The target is large ribosomal subunit protein bL12c, a member of the family that forms the ribosome's flexible stalk. The site is mostly helical, with a short loop and the edge of a sheet, and it mixes charged side chains with hydrophobic ones.

Target sequence: MTEKISTLIDELKTLTLLEAAELVKAIEETFDVDASAGGGVMMMSGGTTTSEENASGEEKTEFDVSLDEVPKDKKISILKIVRSLTELGLKEAKEVVENTPKVIQEGLTKSAAEEAKKVLEEAGAVVTLK

The binder is an antibody Fv, which starts as: VH: EVQLVQSGPELKKPGASVKVSCKASGYTFIVYLMNWVRQAPGQGLEWMGWINANTGTPTYADDFKGRFVFSLDTSVSTAYLQISSLKAEDTAVYYCERSGEISNWGQGTLVTVSS VL: DIQVTQSPSSLSASVGDRVTITCITSTDEDSLINWYQQKPGKVPKLLISGDFELQPGVPSRFSGSGSGTDFTLTISSLQPEDVATYYCLQLGDSTLTFGQGTKVEIK

Here is the predicted structure of the unmutated complex.
């Protein structure tokens, strides 16, 4: 049983993201279950996902938050958030907001990067995790 | 819900040291700067500085460069303020504060320095 | 050093009065200002953020205005529960600076 599990794990390590998504779908069809139900750790598979995300098959452990677009009417709102997330001074934060795209945080965990992205997007920014 | 829970009141003699803790919950600790604010009895608020919870890099206001040290333990989502060589004028309530779309304050820690 | 001057340092007004509190910064460029309320024996509470956005749960009688170096907190109709000390915080380039505070009382 342990050797069988180890073999399965080794084969799973060789899958691309597309192959993993196909496997999840096949498992759901074979066992009549929803593997994504209840917020599993898998990437959301409800829409089309490009293969460029995590193409290496290794899970990224550090993420950068890039501020890609700031609408003119939301600059001050987004500036406030940038000031709460970073140690940037007021002048530097104004420059970042006005000269997008710009990386504003580096080396975050996935959950931290997603929280930072969420609060910036709720204020109207376009944000990418790298 | 975001909460900042600070350590209890301290009574110290001049020349001693104190370490105030601020335990955070309800958000991802390393995402937001943590501010420290002082309020002496009957006085206004003074911004002491912040610490970047991701990098551990502190920034101090000019009046707080020296005896005041900010630090973190990210494994328990806790920020610390250490004050060395305590003086009577260090008697104050010390607050931690997380800014963002919603500002959250700790309940304050009274440090009393008395001969 | 950046200086932030609030005026008045204290005021006394009747219920229903319009109250204004002014915050002037020493910088030569536009500032962002947060406004805080501290009721006696309580922790400070953010009322208005630097884009004049009213924080959740803050009554609509509170408003912020201003630009450049001059900023105003207005209470359109003072209520008994508004007895507090009010602080502006200037969001400066590399430091944050509180004003001295304005104590508001009811006559």
């Amino acid at each position: 049983m342990t050797e069988k599990i180890s073999t399965l794990i080794d084969e799973l390590k060789t899958l691309t993201l597309l192959e993993a998504a196909e496997l999840v779908k096949a498992i759901e069809e074979t066992f009549d279950v929803d593997a994504s139900a209840g917020g599993g750790v898998m990437m959301m598979s409800g829409g089309t996902t490009t293969s460029e995300e995590n193409a290496s098959g290794e899970e990224k452990t550090e993420f950068d938050v890039s501020l890609d677009e700031v609408p003119k009417d939301k600059k001050i709102s987004i500036l406030k958030i940038v000031r709460s997330l970073t140690e940037l001074g007021l002048k530097e934060a104004k420059e970042v907001v006005e000269n997008t795209p710009k990386v504003i945080q580096e080396g975050l965990t996935k959950s931290a990067a997603e929280e930072a992205k969420k609060v910036l997007e709720e204020a109207g920014a376009v944000v990418t995790l790298k | 819900e975001v909460q900042l829970v600070q350590s209890g009141p301290e009574l110290k003699k001049p020349g001693a040291s104190v370490k105030v803790s601020c335990k955070a919950s309800g958000y991802t600790f390393i995402v937001y700067l943590m501010n420290w604010v002082r309020q002496a009895p009957g006085q206004g608020l003074e911004w002491m500085g912040w610490i970047n919870a991701n990098t551990g890099t502190p920034t101090y206001a000019d009046d707080f460069k020296g005896r005041f040290v900010f630090s973190l333990d990210t494994s328990v989502s806790t920020a610390y303020l250490q004050i060395s060589s305590l003086k009577a004028e260090d008697t104050a309530v010390y607050y931690c504060e997380r800014s963002g779309e919603i500002s959250n304050w700790g309940q304050g820690t009274l440090v009393t320095v008395s001969s | 050093d950046i200086q932030v001057t609030q005026s008045p340092s204290s005021l006394s007004a009747s219920v229903g009065d319009r109250v204004t509190i002014t915050c002037i910064t020493s910088t030569d460029e536009d500032s962002l200002i947060n406004w805080y309320q501290q009721k006696p024996g309580k922790v400070p509470k953010l009322l208005i953020s630097g884009d004049f956005e009213l924080q959740p749960g803050v009554p609509s009688r509170f408003s912020g205005s201003g630009s450049g170096t001059d900023f105003t907190l207005t209470i359109s109709s003072l209520q008994p529960e508004d007895v507090a000390t009010y602080y502006c915080l200037q969001l400066g380039d590399s430091t944050l600076t509180f004003g001295q505070g304005t104590k508001v009382e009811i006559k």

Numbering runs sequentially along each chain. Binder residues are marked VH or VL, and unmarked residues belong to the target. Each step is compared with the incumbent, the best design so far. Nothing here is measured: structures and outcomes alike are computed.

## Step 1: VL S31T

VL Ser31, in CDR-L1, only grazes the target's Leu90. Once S31T is in the sequence, predicted affinity is about the same.

Threonine brushes Leu90 just as lightly, so its extra methyl group seems to find little to do. The starting design remains the incumbent.

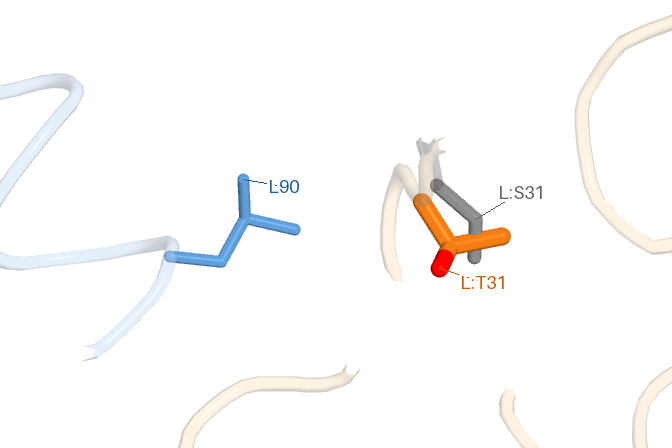
VL S31T beside target Leu90, with the old side chain in gray, the new one in orange and the target in blue. Only one of the repeated predictions is pictured each time, with dashes for its possible hydrogen bonds; the text follows the consensus of the predictions, so the two can differ.

## Step 2: VL L32V

The neighboring VL Leu32 rests against Leu79 and Leu90. The model suggests that L32V lowers affinity.

Valine keeps Leu90 but loses Leu79. It is still hydrophobic, but probably too short to span the patch, and leucine stays.

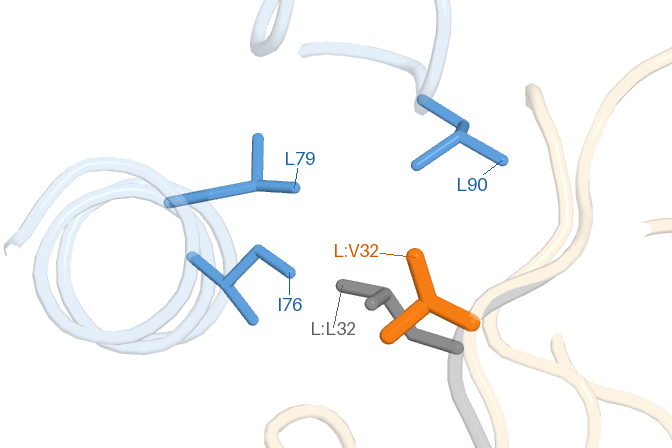
VL L32V with target Ile76, Leu79 and Leu90.

## Step 3: VL E29N/D93A

VL Glu29 and VL Asp93, the latter in CDR-L3, both lie against Lys91. The aspartate also hydrogen-bonds to the backbone of Leu90 and Lys91. For E29N/D93A, the predicted outcome is a loss of affinity.

The asparagine finds no lasting partner, the alanine makes only backbone bonds to Gly89 and Leu90, and VL Leu32 slips off Leu79. Removing the acids around a lysine plausibly hurts, though the blame cannot be divided. Neither mutation is kept.

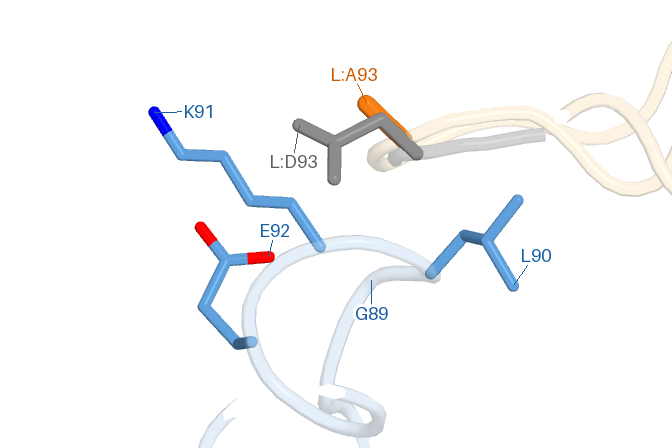
VL D93A with target Gly89, Leu90, Lys91 and Glu92.

## Step 4: VH T28I and VL S94Y

VH Thr28, in CDR-H1, touches Ala112 and hydrogen-bonds to Glu115, while VL Ser94 has no steady contact. With T28I/S94Y in place, affinity is expected to rise.

The isoleucine lies along Ser111, Ala112 and Glu115, and VH Tyr32 picks up a hydrogen bond to Glu115. The new VL tyrosine covers Gly89 and bonds to Glu92. Both larger side chains cover more target surface, and either could explain the gain. This design becomes the incumbent.

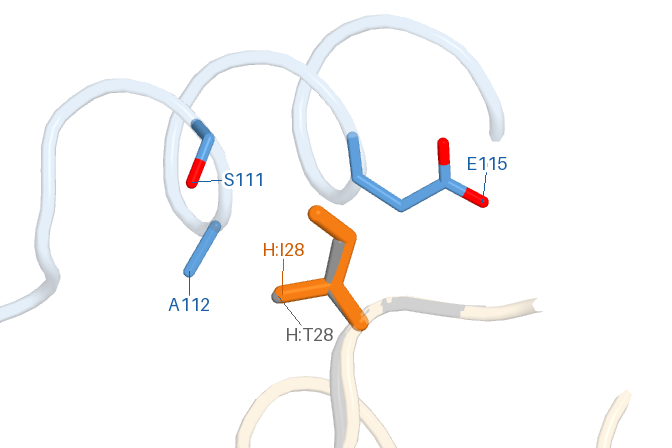
VH T28I with target Ser111, Ala112 and Glu115.

## Step 5: VH N54R and VL L91E

VH Asn54, in CDR-H2, touches Leu108 and bonds to the backbone of Glu106. VL Leu91 sits at the fringe of Arg83 and Leu90. The model puts affinity lower with N54R/L91E.

The arginine keeps Leu108 but loses the backbone bond. The glutamate forms salt bridges with Lys80 and Arg83, while VL Leu32 leaves Leu79 and VL Ser49 loses its bond to Lys80. The new charge pairs may not pay for that rearrangement, and the incumbent stands.

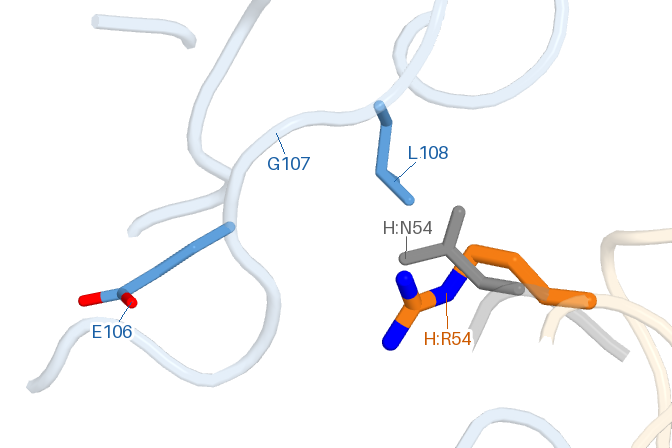
VH N54R with target Glu106, Gly107 and Leu108.

## Step 6: VL L91E

Here VL Leu91, with its faint hold on Arg83 and Leu90, changes alone. The prediction for L91E is a loss of affinity.

The same salt bridges form, and VL Leu32 again trades Leu79 for Lys80. Drawing a carboxylate out of water is costly, which may cancel what the pairing earns. The mutation is dropped.

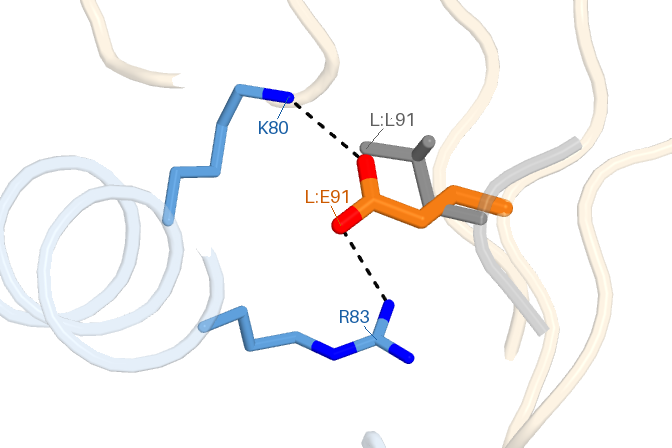
VL L91E with target Lys80 and Arg83.

## Step 7: VH S99P

VH Ser99, in CDR-H3, sits against Ser84. Once it becomes proline, predicted affinity is higher.

Proline touches the same residue. Elsewhere VH Val31 gains a backbone bond to Gln105, while hydrogen bonds to Glu115 and Glu87 disappear. The contacts offer no clear explanation, though proline may stiffen the loop in a useful shape. S99P joins the incumbent.

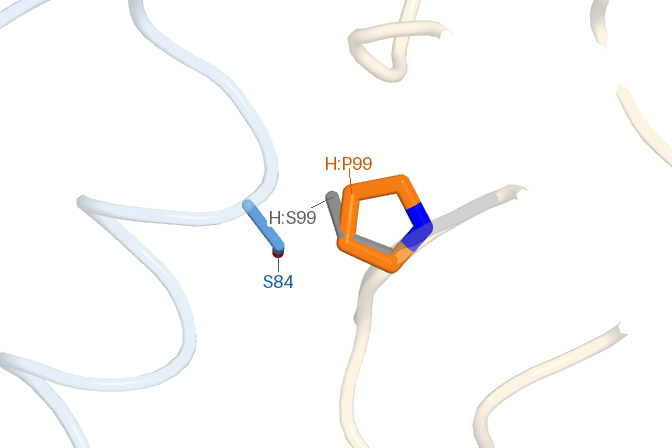
VH S99P with target Ser84.

## Step 8: VL L32S/L96I

VL Leu32 meets Leu79 and Leu90, and VL Leu96 just reaches Arg83. The model suggests that L32S/L96I leaves affinity far lower.

The serine scarcely touches Leu90, the isoleucine has no steady contact, and VL Asp93 loses its backbone pairing with Leu90. Given the valine result, lost hydrophobic bulk at VL 32 is a likely cause, though L96I may contribute. Both are discarded.

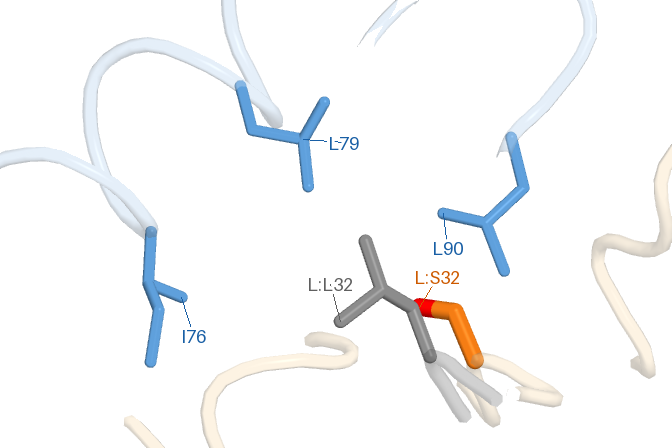
VL L32S with target Ile76, Leu79 and Leu90.

## Step 9: VH L33N/E101L

VH Leu33 lies on Leu85 and Thr86 and pairs backbone to backbone with Ser84. VH Glu101 sits near the like charge of Glu122. For L33N/E101L, the predicted outcome is a gain of affinity.

The asparagine keeps the pairing and adds hydrogen bonds to the backbone of Arg83, Ser84 and Thr86. Its amide suits the end of a helix, where backbone groups lack partners. The leucine removes the charge repulsion and nestles among Ile81, Val119, Glu122 and Ala123. Either could help, and both are carried forward.

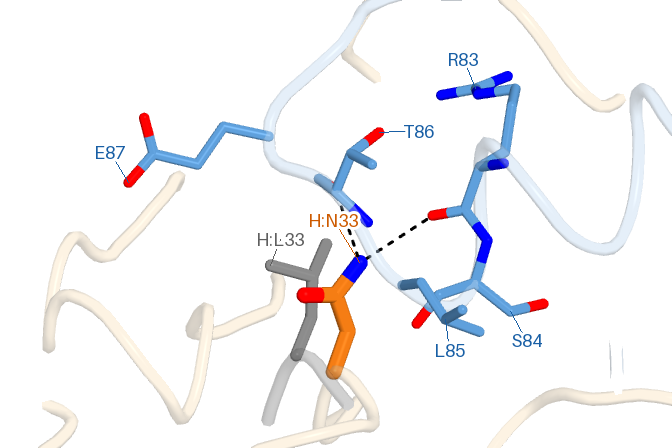
VH L33N with target Arg83, Ser84, Leu85, Thr86 and Glu87.

## Step 10: VH N33L

This reversion replaces VH Asn33, which bonds to the backbone of Arg83, Ser84 and Thr86. With leucine back, affinity is expected to fall.

Leucine touches Leu85 and Thr86 again but cannot make side-chain hydrogen bonds, and VH Asn52 and VH Thr55 lose their bonds to Leu85 and Glu87. This isolates the asparagine's value, which probably lies in its polar network. It stays.

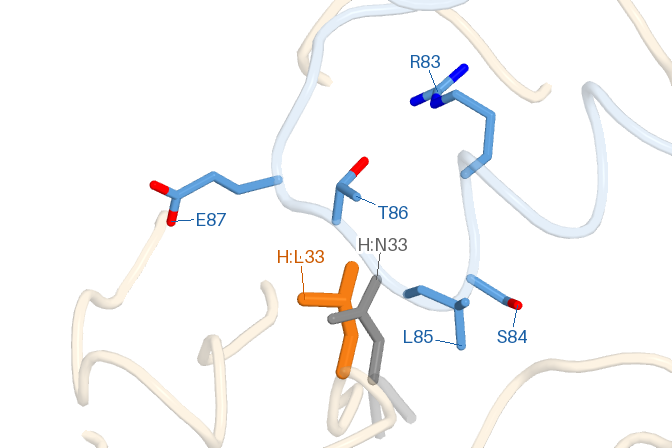
VH N33L with target Arg83, Ser84, Leu85, Thr86 and Glu87.

## Step 11: VH N33L and VL G92S

VH Asn33 holds the helix end, and the backbone of VL Gly92 bonds to Arg83. The model suggests that N33L/G92S lowers affinity sharply.

The asparagine's side-chain bonds vanish, and VH Tyr32 comes away from Glu115 and Val119. The serine keeps the Arg83 bond, so its own contacts do not explain why the drop exceeds that of N33L alone. The incumbent is unchanged.

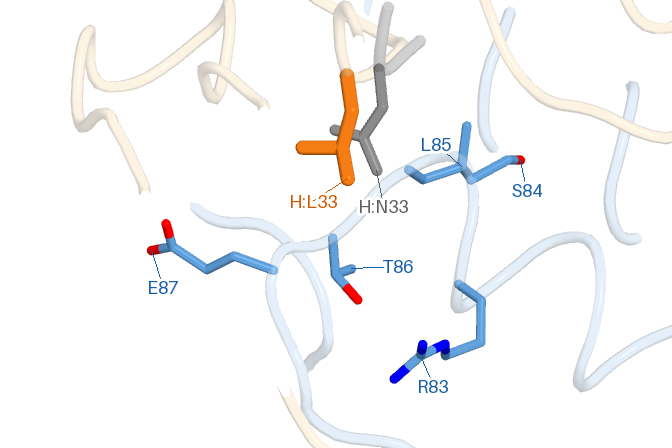
VH N33L with target Arg83, Ser84, Leu85, Thr86 and Glu87.

## Step 12: VH N33L and VL L91E

The mutations replace VH Asn33, at the helix end, and VL Leu91, loosely beside Arg83 and Leu90. The predicted outcome of N33L/L91E is weaker binding.

The glutamate pairs with Lys80 and Arg83, but the asparagine's side-chain bonds go and VH Tyr32 leaves Glu115 and Val119. The salt bridges apparently cannot compensate, and neither mutation is kept.

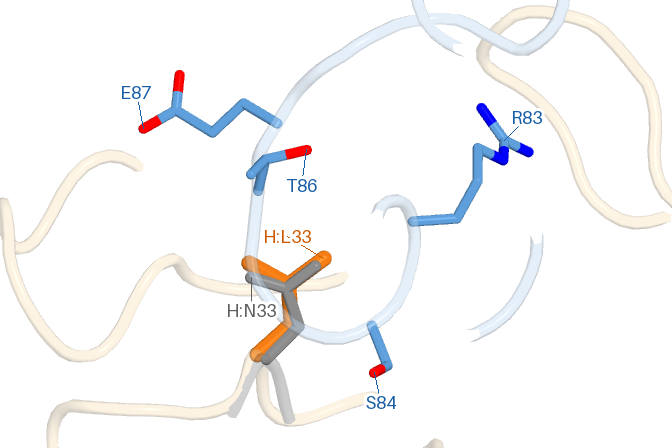
VH N33L with target Arg83, Ser84, Thr86 and Glu87, the old binder laid onto the new pose.

## Step 13: VH N33L and VL S31T

VH Asn33 bonds to the backbone around Ser84, while VL Ser31 now has no lasting contact. Once N33L/S31T is in the sequence, predicted affinity is lower.

Threonine merely skims Leu90, and leucine again lacks the amide's bonds. The result resembles N33L alone, which probably accounts for it. The incumbent holds.

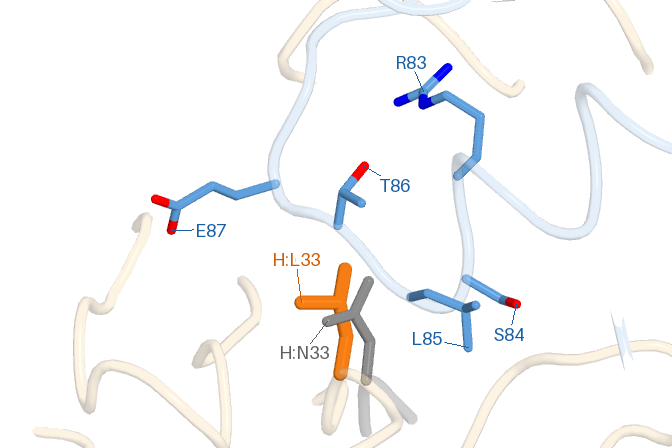
VH N33L with target Arg83, Ser84, Leu85, Thr86 and Glu87.

## Step 14: VL L91E/G92S

VL Leu91 lightly touches Arg83 and Leu90, and VL Gly92 bonds to Arg83 through its backbone. The model leaves affinity about where it was with L91E/G92S.

The salt bridges to Lys80 and Arg83 appear, but the serine loses the Arg83 bond and VH Gly100 loses its bond to Ser84. Gains and losses seem to balance, so the incumbent stays.

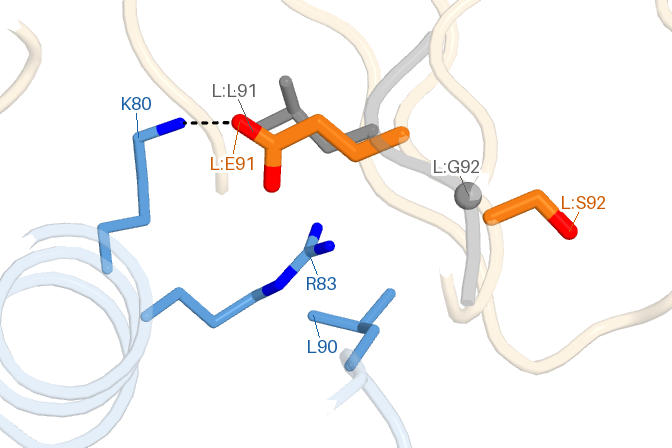
VL L91E/G92S with target Lys80, Arg83 and Leu90.

## Step 15: VL E53I/L91E

VL Glu53, in CDR-L2, has no steady partner in the incumbent, and VL Leu91 grazes Arg83 and Leu90. For E53I/L91E, the prediction is essentially no change in affinity.

The isoleucine settles on Ile76 and Ser77, and the glutamate makes its usual salt bridges. Hydrogen bonds to Ser77, Ser84 and Leu85 are lost, perhaps offsetting both. Neither mutation is adopted.

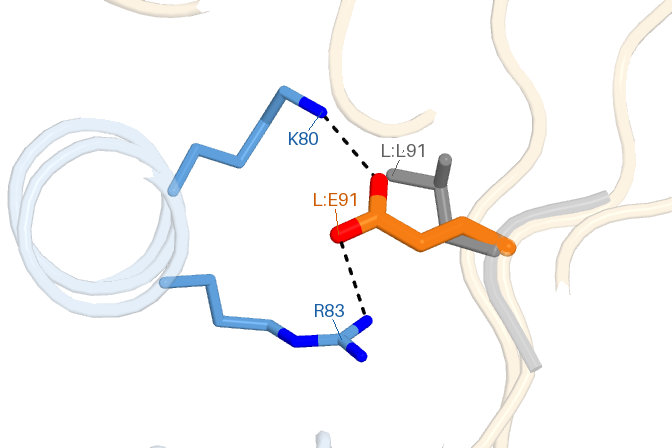
VL L91E with target Lys80 and Arg83, the old binder laid onto the new pose.

## What the target wants

The best design comes from step 9 and carries VH T28I/L33N/S99P/E101L and VL S94Y. It is predicted to bind far better than the start, with a confidently modelled interface.

Final sequence: VH: EVQLVQSGPELKKPGASVKVSCKASGYIFIVYNMNWVRQAPGQGLEWMGWINANTGTPTYADDFKGRFVFSLDTSVSTAYLQISSLKAEDTAVYYCERPGLISNWGQGTLVTVSS VL: DIQVTQSPSSLSASVGDRVTITCITSTDEDSLINWYQQKPGKVPKLLISGDFELQPGVPSRFSGSGSGTDFTLTISSLQPEDVATYYCLQLGDYTLTFGQGTKVEIK

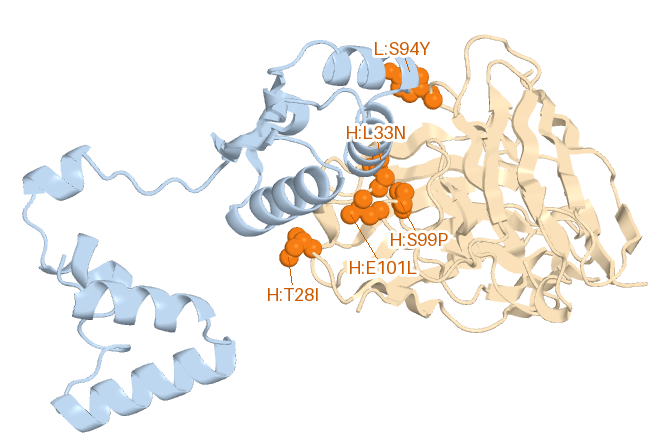
The final complex, with the target in pale blue, the binder in pale orange and side chains that differ from the start as orange spheres.

The predictions favor asparagine at VH 33, bonding to the target's backbone around Ser84, and proline at VH 99 against that same serine. They also favor leucine at VH 101 by Ile81 and Val119, isoleucine at VH 28 along Ala112, and tyrosine at VL 94 by Gly89 and Glu92, though none of these is tested alone.

Among the original residues, the model prefers a full-sized hydrophobic side chain at VL 32, which ends up against Ile76. The acids VL Asp51 and VL Asp93 hold Lys80 and the Leu90–Lys91 backbone, respectively.

The changes to avoid are shrinking VL 32, restoring leucine at VH 33 and stripping the acids around Lys91. Glutamate at VL 91 forms salt bridges every time, yet no design carrying it is predicted to beat its incumbent.